Interviewer: The starting design is an 89-residue minibinder against the bacterial endodeoxyribonuclease RusA.

The target sequence: MTVESLKIVLTGETPSKKNSRVVDRRTGRTFPSAAFRKWHDEKVFEALTNCRGGIPQPPLKIRFVFTHGDLRRRDSDNQASSVLDLLVDTKIIPDDGWNVVRNIEIANGYEKGKPSVSVEISAAE

The starting binder: MSKEKKEIIEIAKEAFSILKILYESGDEEGFKELMKLYGEKLKKKAEKYGLDPNFTYLIERAFTNKKVVKLMVSNDKKREKFLKRLKEL

Here is the predicted structure of the unmutated complex.
């Protein structure tokens, strides 16, 4: 078993890409909210500069630990999807299809006023 | 810190100084071109010196992301964090 893994910690509560979209009332089309785009742009820098560890080769296992800053209801898969998009957009991983990302684990915790997400990327079997 | 890593860090600082001038002048084409040239130069040197692959990957990923480089040239705290991270690797 290799000990090589890539670890990233992103501060703040991860918004849901799905729930952060707005509808153009004239056309019915959707687009990301300004708040979601701002989060994404800020976290691109954070993800690139806070990486620690080795770069595993696909296929990958990705473990998310979401630490929530409040007790509001959130869909865990929607938050994970937002972070996966970020990992692809930064080229930290090449793609989020199952041929690359074989396993995904999601855990949730709580620390009042101190939201974050911890991402660990390792080789899958 | 090794002489090789110090050399690369100094070239990165030089890159940010020049890129800041291009950013402030609004020269988007010059910014993109020089960003690419410095990214390639720094990557090649890191590979030639056999530095930690994470060092090389950080350079490559950062310098291929225009938004990240623009932030580093316009925000002293972000630039110093990036340089500190390189020094740590």
């Amino acid at each position: 078993m290799t000990v090589e893994s890539l670890k990233i910690v992103l501060t703040g509560e991860t918004p849901s890409k799905k729930n952060s979209r707005v509808v153009d009332r004239r056309t019915g089309r959707t687009f990301p909210s300004a708040a979601f785009r701002k989060w994404h742009d800020e976290k691109v820098f954070e993800a690139l500069t806070n990486c620690r560890g080795g770069i595993p080769q696909p296929p990958l296992k990705i473990r998310f630990v979401f630490t929530h800053g409040d007790l509001r209801r959130r869909d865990s898969d929607n938050q994970a999807s937002s972070v996966l998009d970020l990992l692809v957009d930064t080229k930290i991983i090449p793609d989020d299809g199952w041929n690359v990302v074989r396993n995904i684990e999601i855990a949730n915790g709580y620390e009042k006023g101190k939201p974050s997400v911890s991402v660990e990327i390792s080789a899958a079997e | 810190m090794s002489k090789e890593k110090k050399e690369i860090i100094e070239i990165a600082k030089e890159a940010f100084s020049i890129l800041k001038i291009l950013y402030e002048s609004g020269d988007e084409e010059g910014f993109k071109e020089l960003m690419k040239l410095y990214g390639e130069k720094l990557k090649k040197k890191a590979e030639k010196y056999g530095l930690d692959p994470n060092f090389t990957y950080l350079i490559e990923r950062a310098f291929t992301n225009k938004k990240v480089v623009k932030l580093m040239v316009s925000n002293d705290k972000k630039r110093e964090k990036f340089l500190k991270r390189l020094k740590e690797l």

How does it sit on the target?

Designer: The predictions do not settle on a placement for it. Every structure and outcome here is computed, with no experiment behind it.

Interviewer: Would mutating the binder's asparagine 65 to histidine give a design preferred over the start?

Designer: No, neither is predicted to bind better. This loop mutation leaves the binder without a reliable placement, so the start remains the running best.

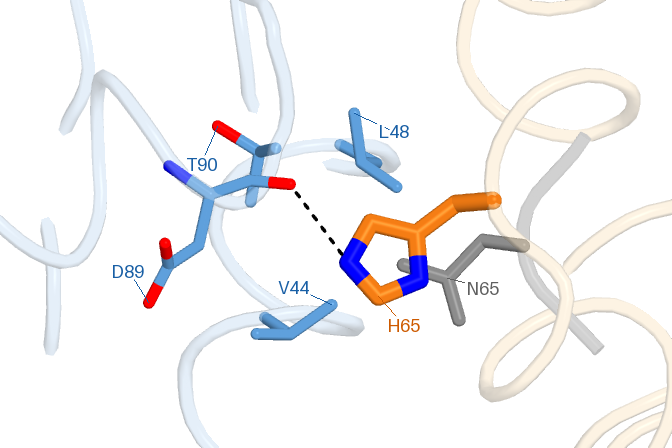
Asparagine 65 to histidine, with the old side chain gray, the new one orange, and target Val44, Leu48, Asp89 and Thr90 blue. Throughout, dashed lines are the polar contacts of just the one model drawn; the text follows the consensus of the predictions, so the two can differ.

Interviewer: True or false: valine 68 to leucine would outperform the running best.

Designer: False, the two tie in the predictions. A larger hydrophobic side chain here in the binder's fourth helix leaves the placement unresolved, and valine stays.

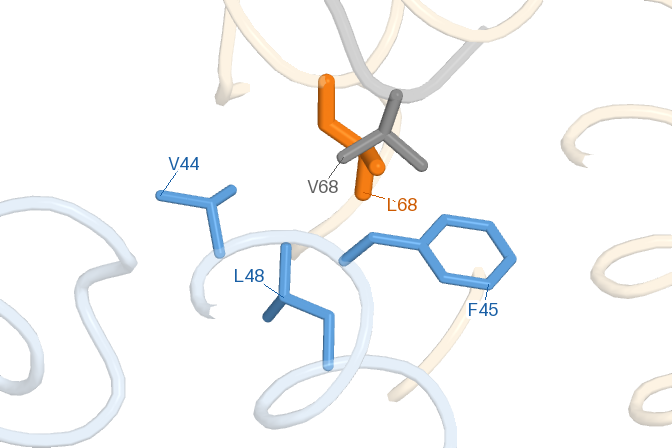
Valine 68 to leucine, with target Val44, Phe45 and Leu48.

Interviewer: Would arginine 85 to tryptophan make a stronger or a weaker candidate?

Designer: Weaker, by prediction, so it is dropped. The binder's fifth helix trades a positive charge for a bulky ring, but neither design has dependable contacts to explain the decline.

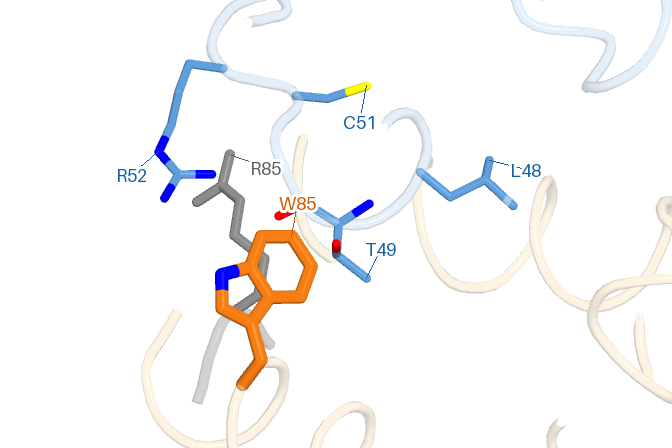
Arginine 85 to tryptophan, with target Leu48, Thr49, Cys51 and Arg52.

Interviewer: Is leucine 71 to asparagine likely to gain or lose affinity?

Designer: Likely neither; predicted affinity holds. With this short amide in its fourth helix, the binder still finds no definite position, and the mutation is set aside.

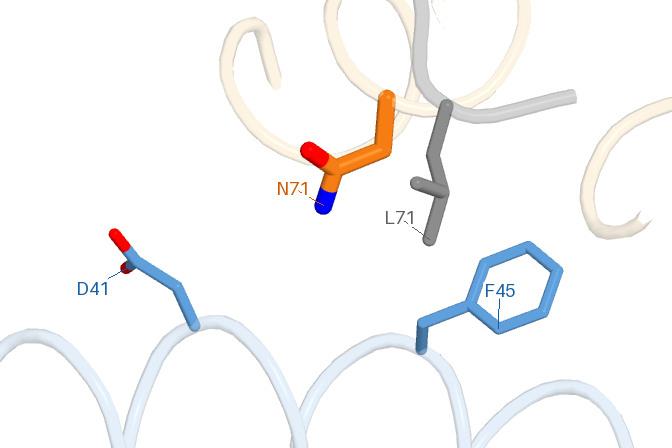
Leucine 71 to asparagine, with target Asp41 and Phe45.

Interviewer: Would methionine 72 to tyrosine be preferred over the running best?

Designer: No, the running best is predicted to bind better. An aromatic ring replaces a flexible side chain in the fourth helix, but with both placements uncertain, the cause is unclear. Methionine stays.

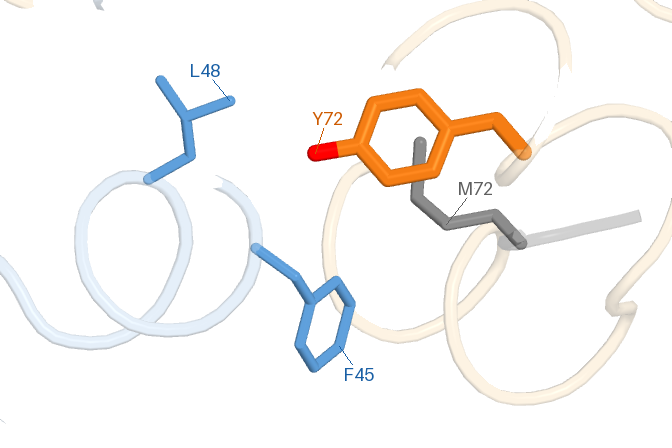
Methionine 72 to tyrosine, with target Phe45 and Leu48.

Interviewer: True or false: leucine 71 to glutamine would outperform the running best.

Designer: True, it is predicted to, and it becomes the running best. The binder now has a defined placement, with Gln71 just grazing Asp41 and Phe45 on a target helix. Asparagine offers the same amide without the benefit, so glutamine's extra reach may matter, though such light contact explains little.

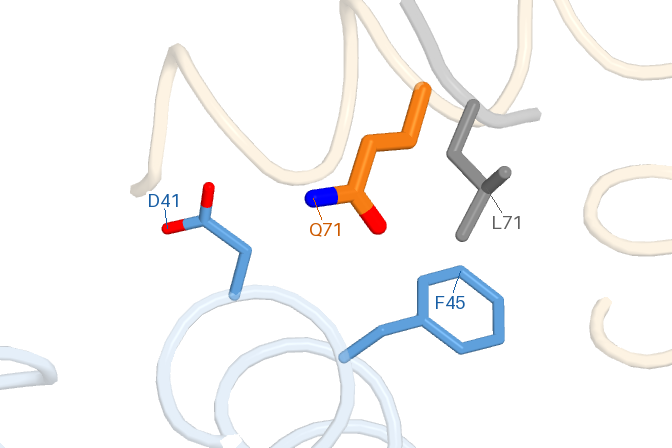
Leucine 71 to glutamine, with target Asp41 and Phe45.

Interviewer: Does adding lysine 78 to tyrosine make a stronger or a weaker candidate?

Designer: Neither; it seems equivalent as modelled. Both residues rest against target Phe45 from the fifth helix. Binder Asn65 gains a hydrogen bond to the backbone of target Asp89, and binder Gln71 closes in on Phe45, but there is no net advantage, so lysine stays.

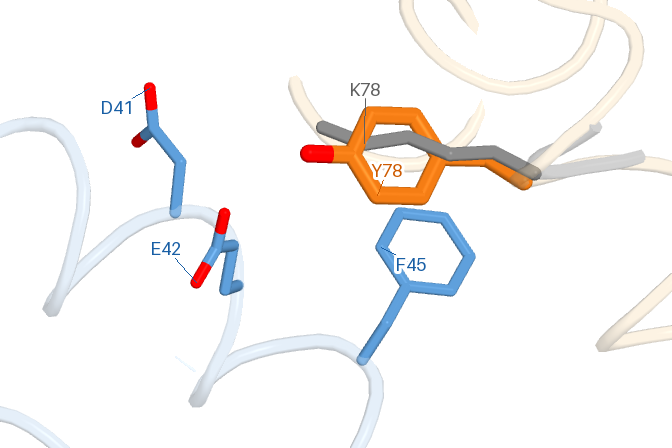
Lysine 78 to tyrosine, with the old binder overlaid on the new pose beside target Asp41, Glu42 and Phe45.

Interviewer: Assess arginine 61 to asparagine: does it gain or lose affinity?

Designer: It is expected to lose affinity. From the binder's third helix, Arg61 lies against target Leu48 and Cys51 and hydrogen-bonds to the backbone of Gly53. With asparagine, the whole placement becomes uncertain again, suggesting that the long arginine is an anchor. It stays.

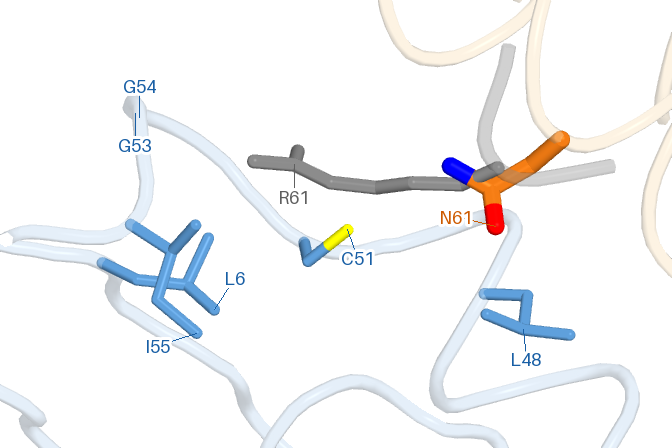
Arginine 61 to asparagine, overlaid on the earlier pose beside target Leu48, Cys51, Gly53 and Ile55.

Interviewer: Would lysine 78 to arginine be preferred?

Designer: No, predicted binding is about the same, and lysine is retained. Arginine keeps the contact with target Phe45 and adds one with Glu42. Lysine, tyrosine and arginine can all lay carbon atoms against the Phe45 ring, which may be all this position needs.

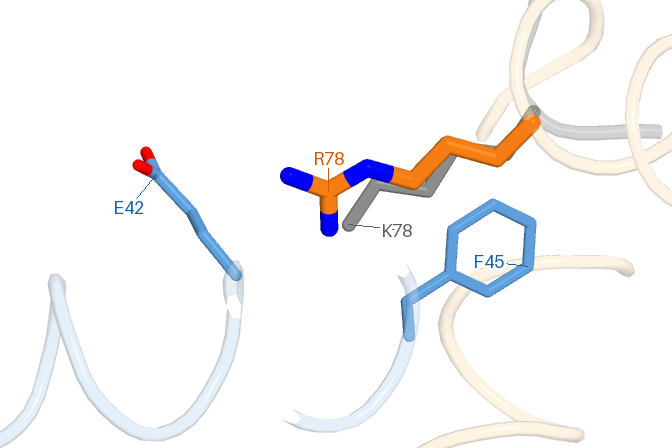
Lysine 78 to arginine, with target Glu42 and Phe45.

Interviewer: True or false: lysine 81 to leucine would outperform the running best.

Designer: True in the predictions, and it is carried forward. Lysine, in the fifth helix, brushes target Phe45 and Asn50, while leucine brushes only Phe45. The benefit may be indirect: binder Val68 now nestles against target Val44, binder Gln71 against Phe45, and binder Arg85 no longer has its positive charge near that of target Arg52.

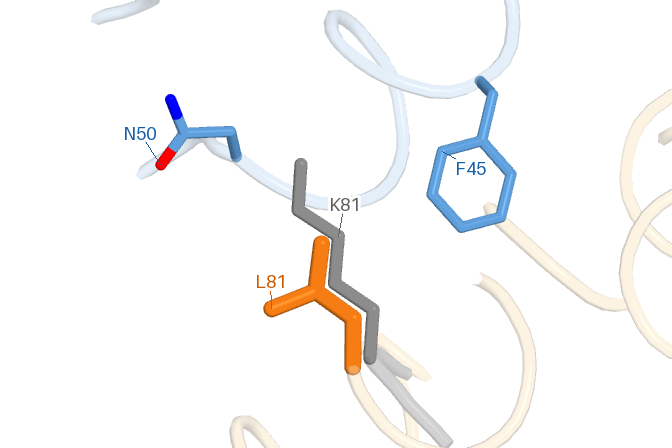
Lysine 81 to leucine, with target Phe45 and Asn50.

Interviewer: Would asparagine 54 to methionine make a stronger or a weaker candidate?

Designer: Far stronger, the predictions suggest, and it becomes the running best. Asparagine, in the third helix, hydrogen-bonds to the backbone of target Gly53. Methionine instead presses against Ile55, a hydrophobic partner in the same target loop, and the binder shifts.

Binder Tyr57 leaves target Gly53 and Gly54 to meet Ile55 and hydrogen-bond to the backbone of Ile92. Binder Arg61 gains a hydrogen bond to the backbone of target Lys91, while binder Leu58 loses touch with target Thr49. The gain probably reflects this whole rearrangement.

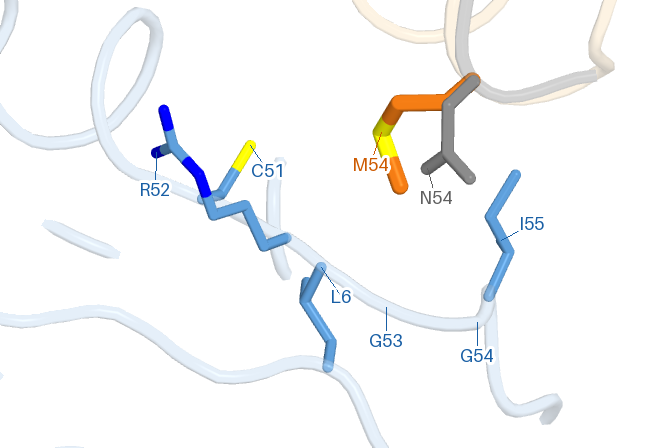
Asparagine 54 to methionine, with the old binder overlaid on the new pose beside target Gly53, Gly54 and Ile55.

Interviewer: On this design, is asparagine 65 to histidine likely to gain or lose affinity?

Designer: It is predicted to lose a great deal, so asparagine stays. Asn65 hydrogen-bonds to the backbone of target Asp89, whereas histidine only skims Leu48, Asp89 and Thr90. Binder Arg61 gains contact with target Leu48, but binder Leu81 and Phe82 come off target Phe45, and binder Arg85 off target Thr49. The ring seems to disturb packing well beyond its own loop.

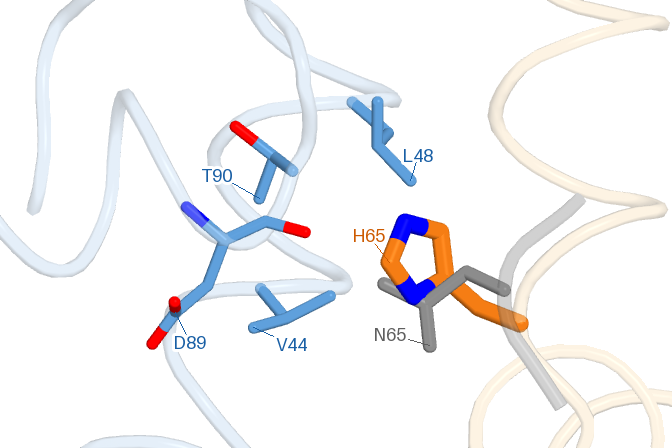
Asparagine 65 to histidine, with target Val44, Leu48, Asp89 and Thr90.

Interviewer: Would leucine 81 to isoleucine be preferred over the running best?

Designer: Yes, it is predicted to bind better and takes over as the running best. Leucine by now sits against target Phe45, while isoleucine reaches both Phe45 and Thr49. Binder Val68 picks up contact with target Val44, although binder Arg85 gives up its packing against Thr49. Branching nearer the backbone may fit this face of the target helix better.

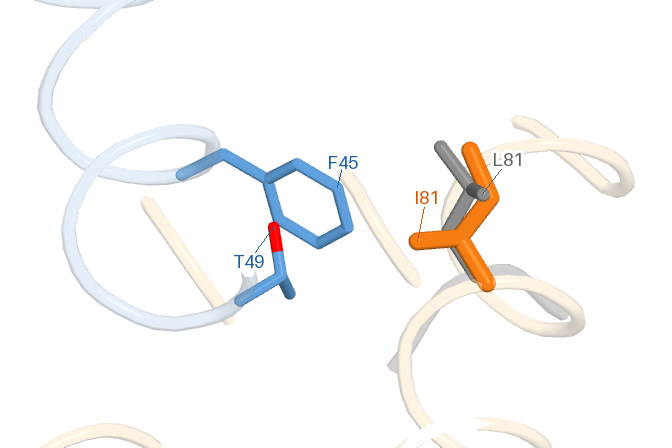
Leucine 81 to isoleucine, with target Phe45 and Thr49.

Interviewer: True or false: with binder Ile81 in place, asparagine 65 to histidine would outperform the running best.

Designer: False, it is predicted to fall far short and is discarded. Here histidine keeps the hydrogen bond to target Asp89's backbone and contacts Val44 and Thr90, but binder Tyr57 loses its bond to target Ile92. Losing the Asp89 bond therefore cannot explain both declines. Perhaps the ring is hard to accommodate once the binder is seated, a cost that would not show in the unsettled starting design.

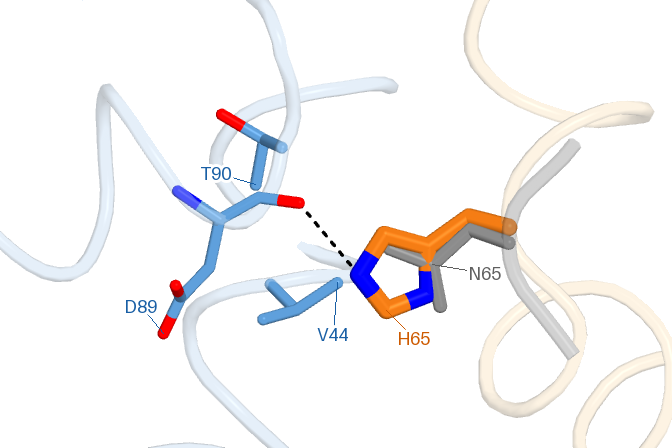
Asparagine 65 to histidine, with target Val44, Asp89 and Thr90.

Interviewer: Would isoleucine 18 to valine make a stronger or a weaker candidate?

Designer: Neither; the computed result is about equal. In the binder's first helix, neither residue makes lasting contact with the target, which is probably why removing a carbon matters little. Isoleucine stays.

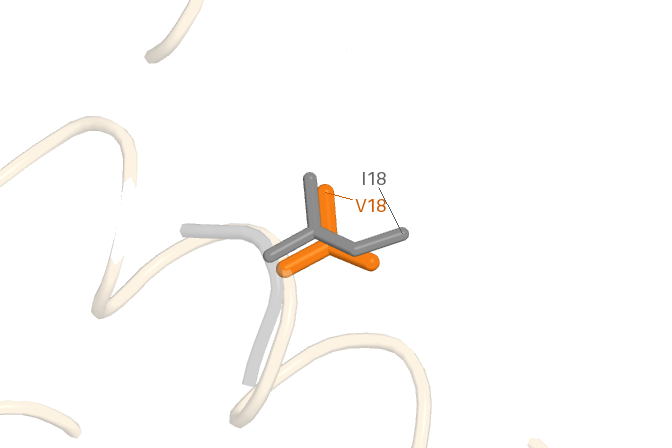
Isoleucine 18 to valine, with no target residue near enough to be drawn.

Interviewer: Assess arginine 61 to asparagine on the current running best: gain or loss?

Designer: A loss of predicted affinity, so arginine is kept. It lies along target Leu48 and Lys91 and hydrogen-bonds to the Lys91 backbone. Asparagine retains only the Leu48 contact, and binder Met54 slips off target Ile55. In both placements, asparagine appears too short to do arginine's job.

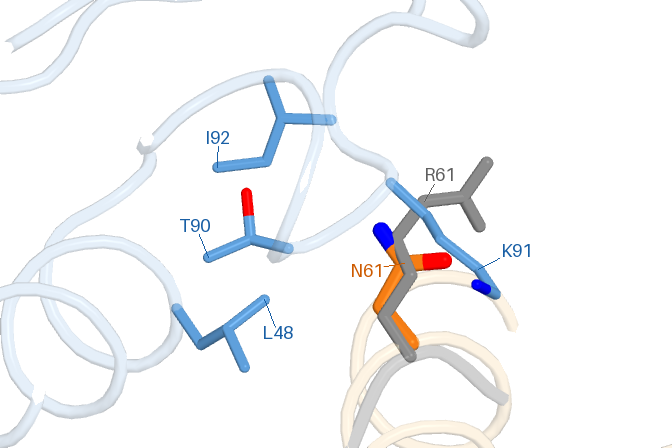
Arginine 61 to asparagine, with target Leu48, Thr90, Lys91 and Ile92.

Interviewer: Which design is best overall?

Designer: The one that differs from the start by asparagine 54 to methionine, leucine 71 to glutamine and lysine 81 to isoleucine. It is predicted to bind far better than the start, with a confidently modelled interface.

Its sequence: MSKEKKEIIEIAKEAFSILKILYESGDEEGFKELMKLYGEKLKKKAEKYGLDPMFTYLIERAFTNKKVVKQMVSNDKKREIFLKRLKEL

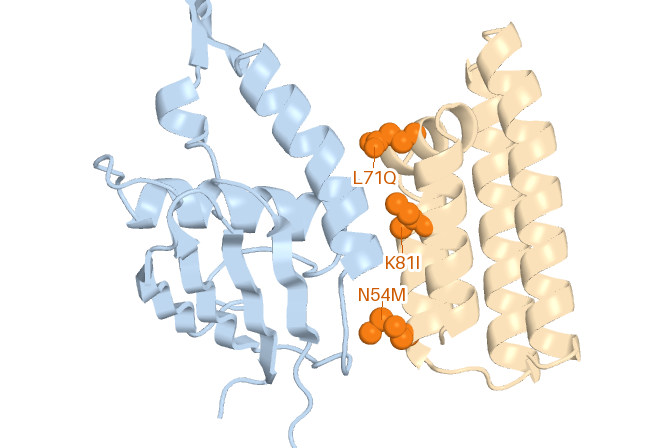
The whole final complex, with the target pale blue, the binder pale orange and the side chains that differ from the start as orange spheres.

Interviewer: What does this target want from a binder?

Designer: The predictions favor nonpolar packing along the target helix. Binder Met72, Lys78, Ile81 and Phe82 gather around target Phe45, with the latter two also covering Thr49, and binder Val68 meets target Val44 and Leu48. Binder position 81 does best with isoleucine among the residues tried, while 78 tolerates lysine, arginine or tyrosine. Target Ile55 offers another hydrophobic patch, served by binder Met54 and Tyr57.

They also favor polar side chains that reach the target's backbone: binder Tyr57 to target Ile92, and likewise Arg61 to Lys91, Asn65 to Asp89, Gln71 to Asp41, and Arg85 to Thr49 and Cys51, although that arginine lies near the like charge of target Arg52. Binder Lys67 adds a salt bridge to target Asp41.

They argue against shortening binder Arg61 to asparagine and, most sharply, against histidine at 65 once the binder is seated. Tyrosine at 72 and tryptophan at 85 are also disfavored, though that evidence comes only from designs with no settled placement.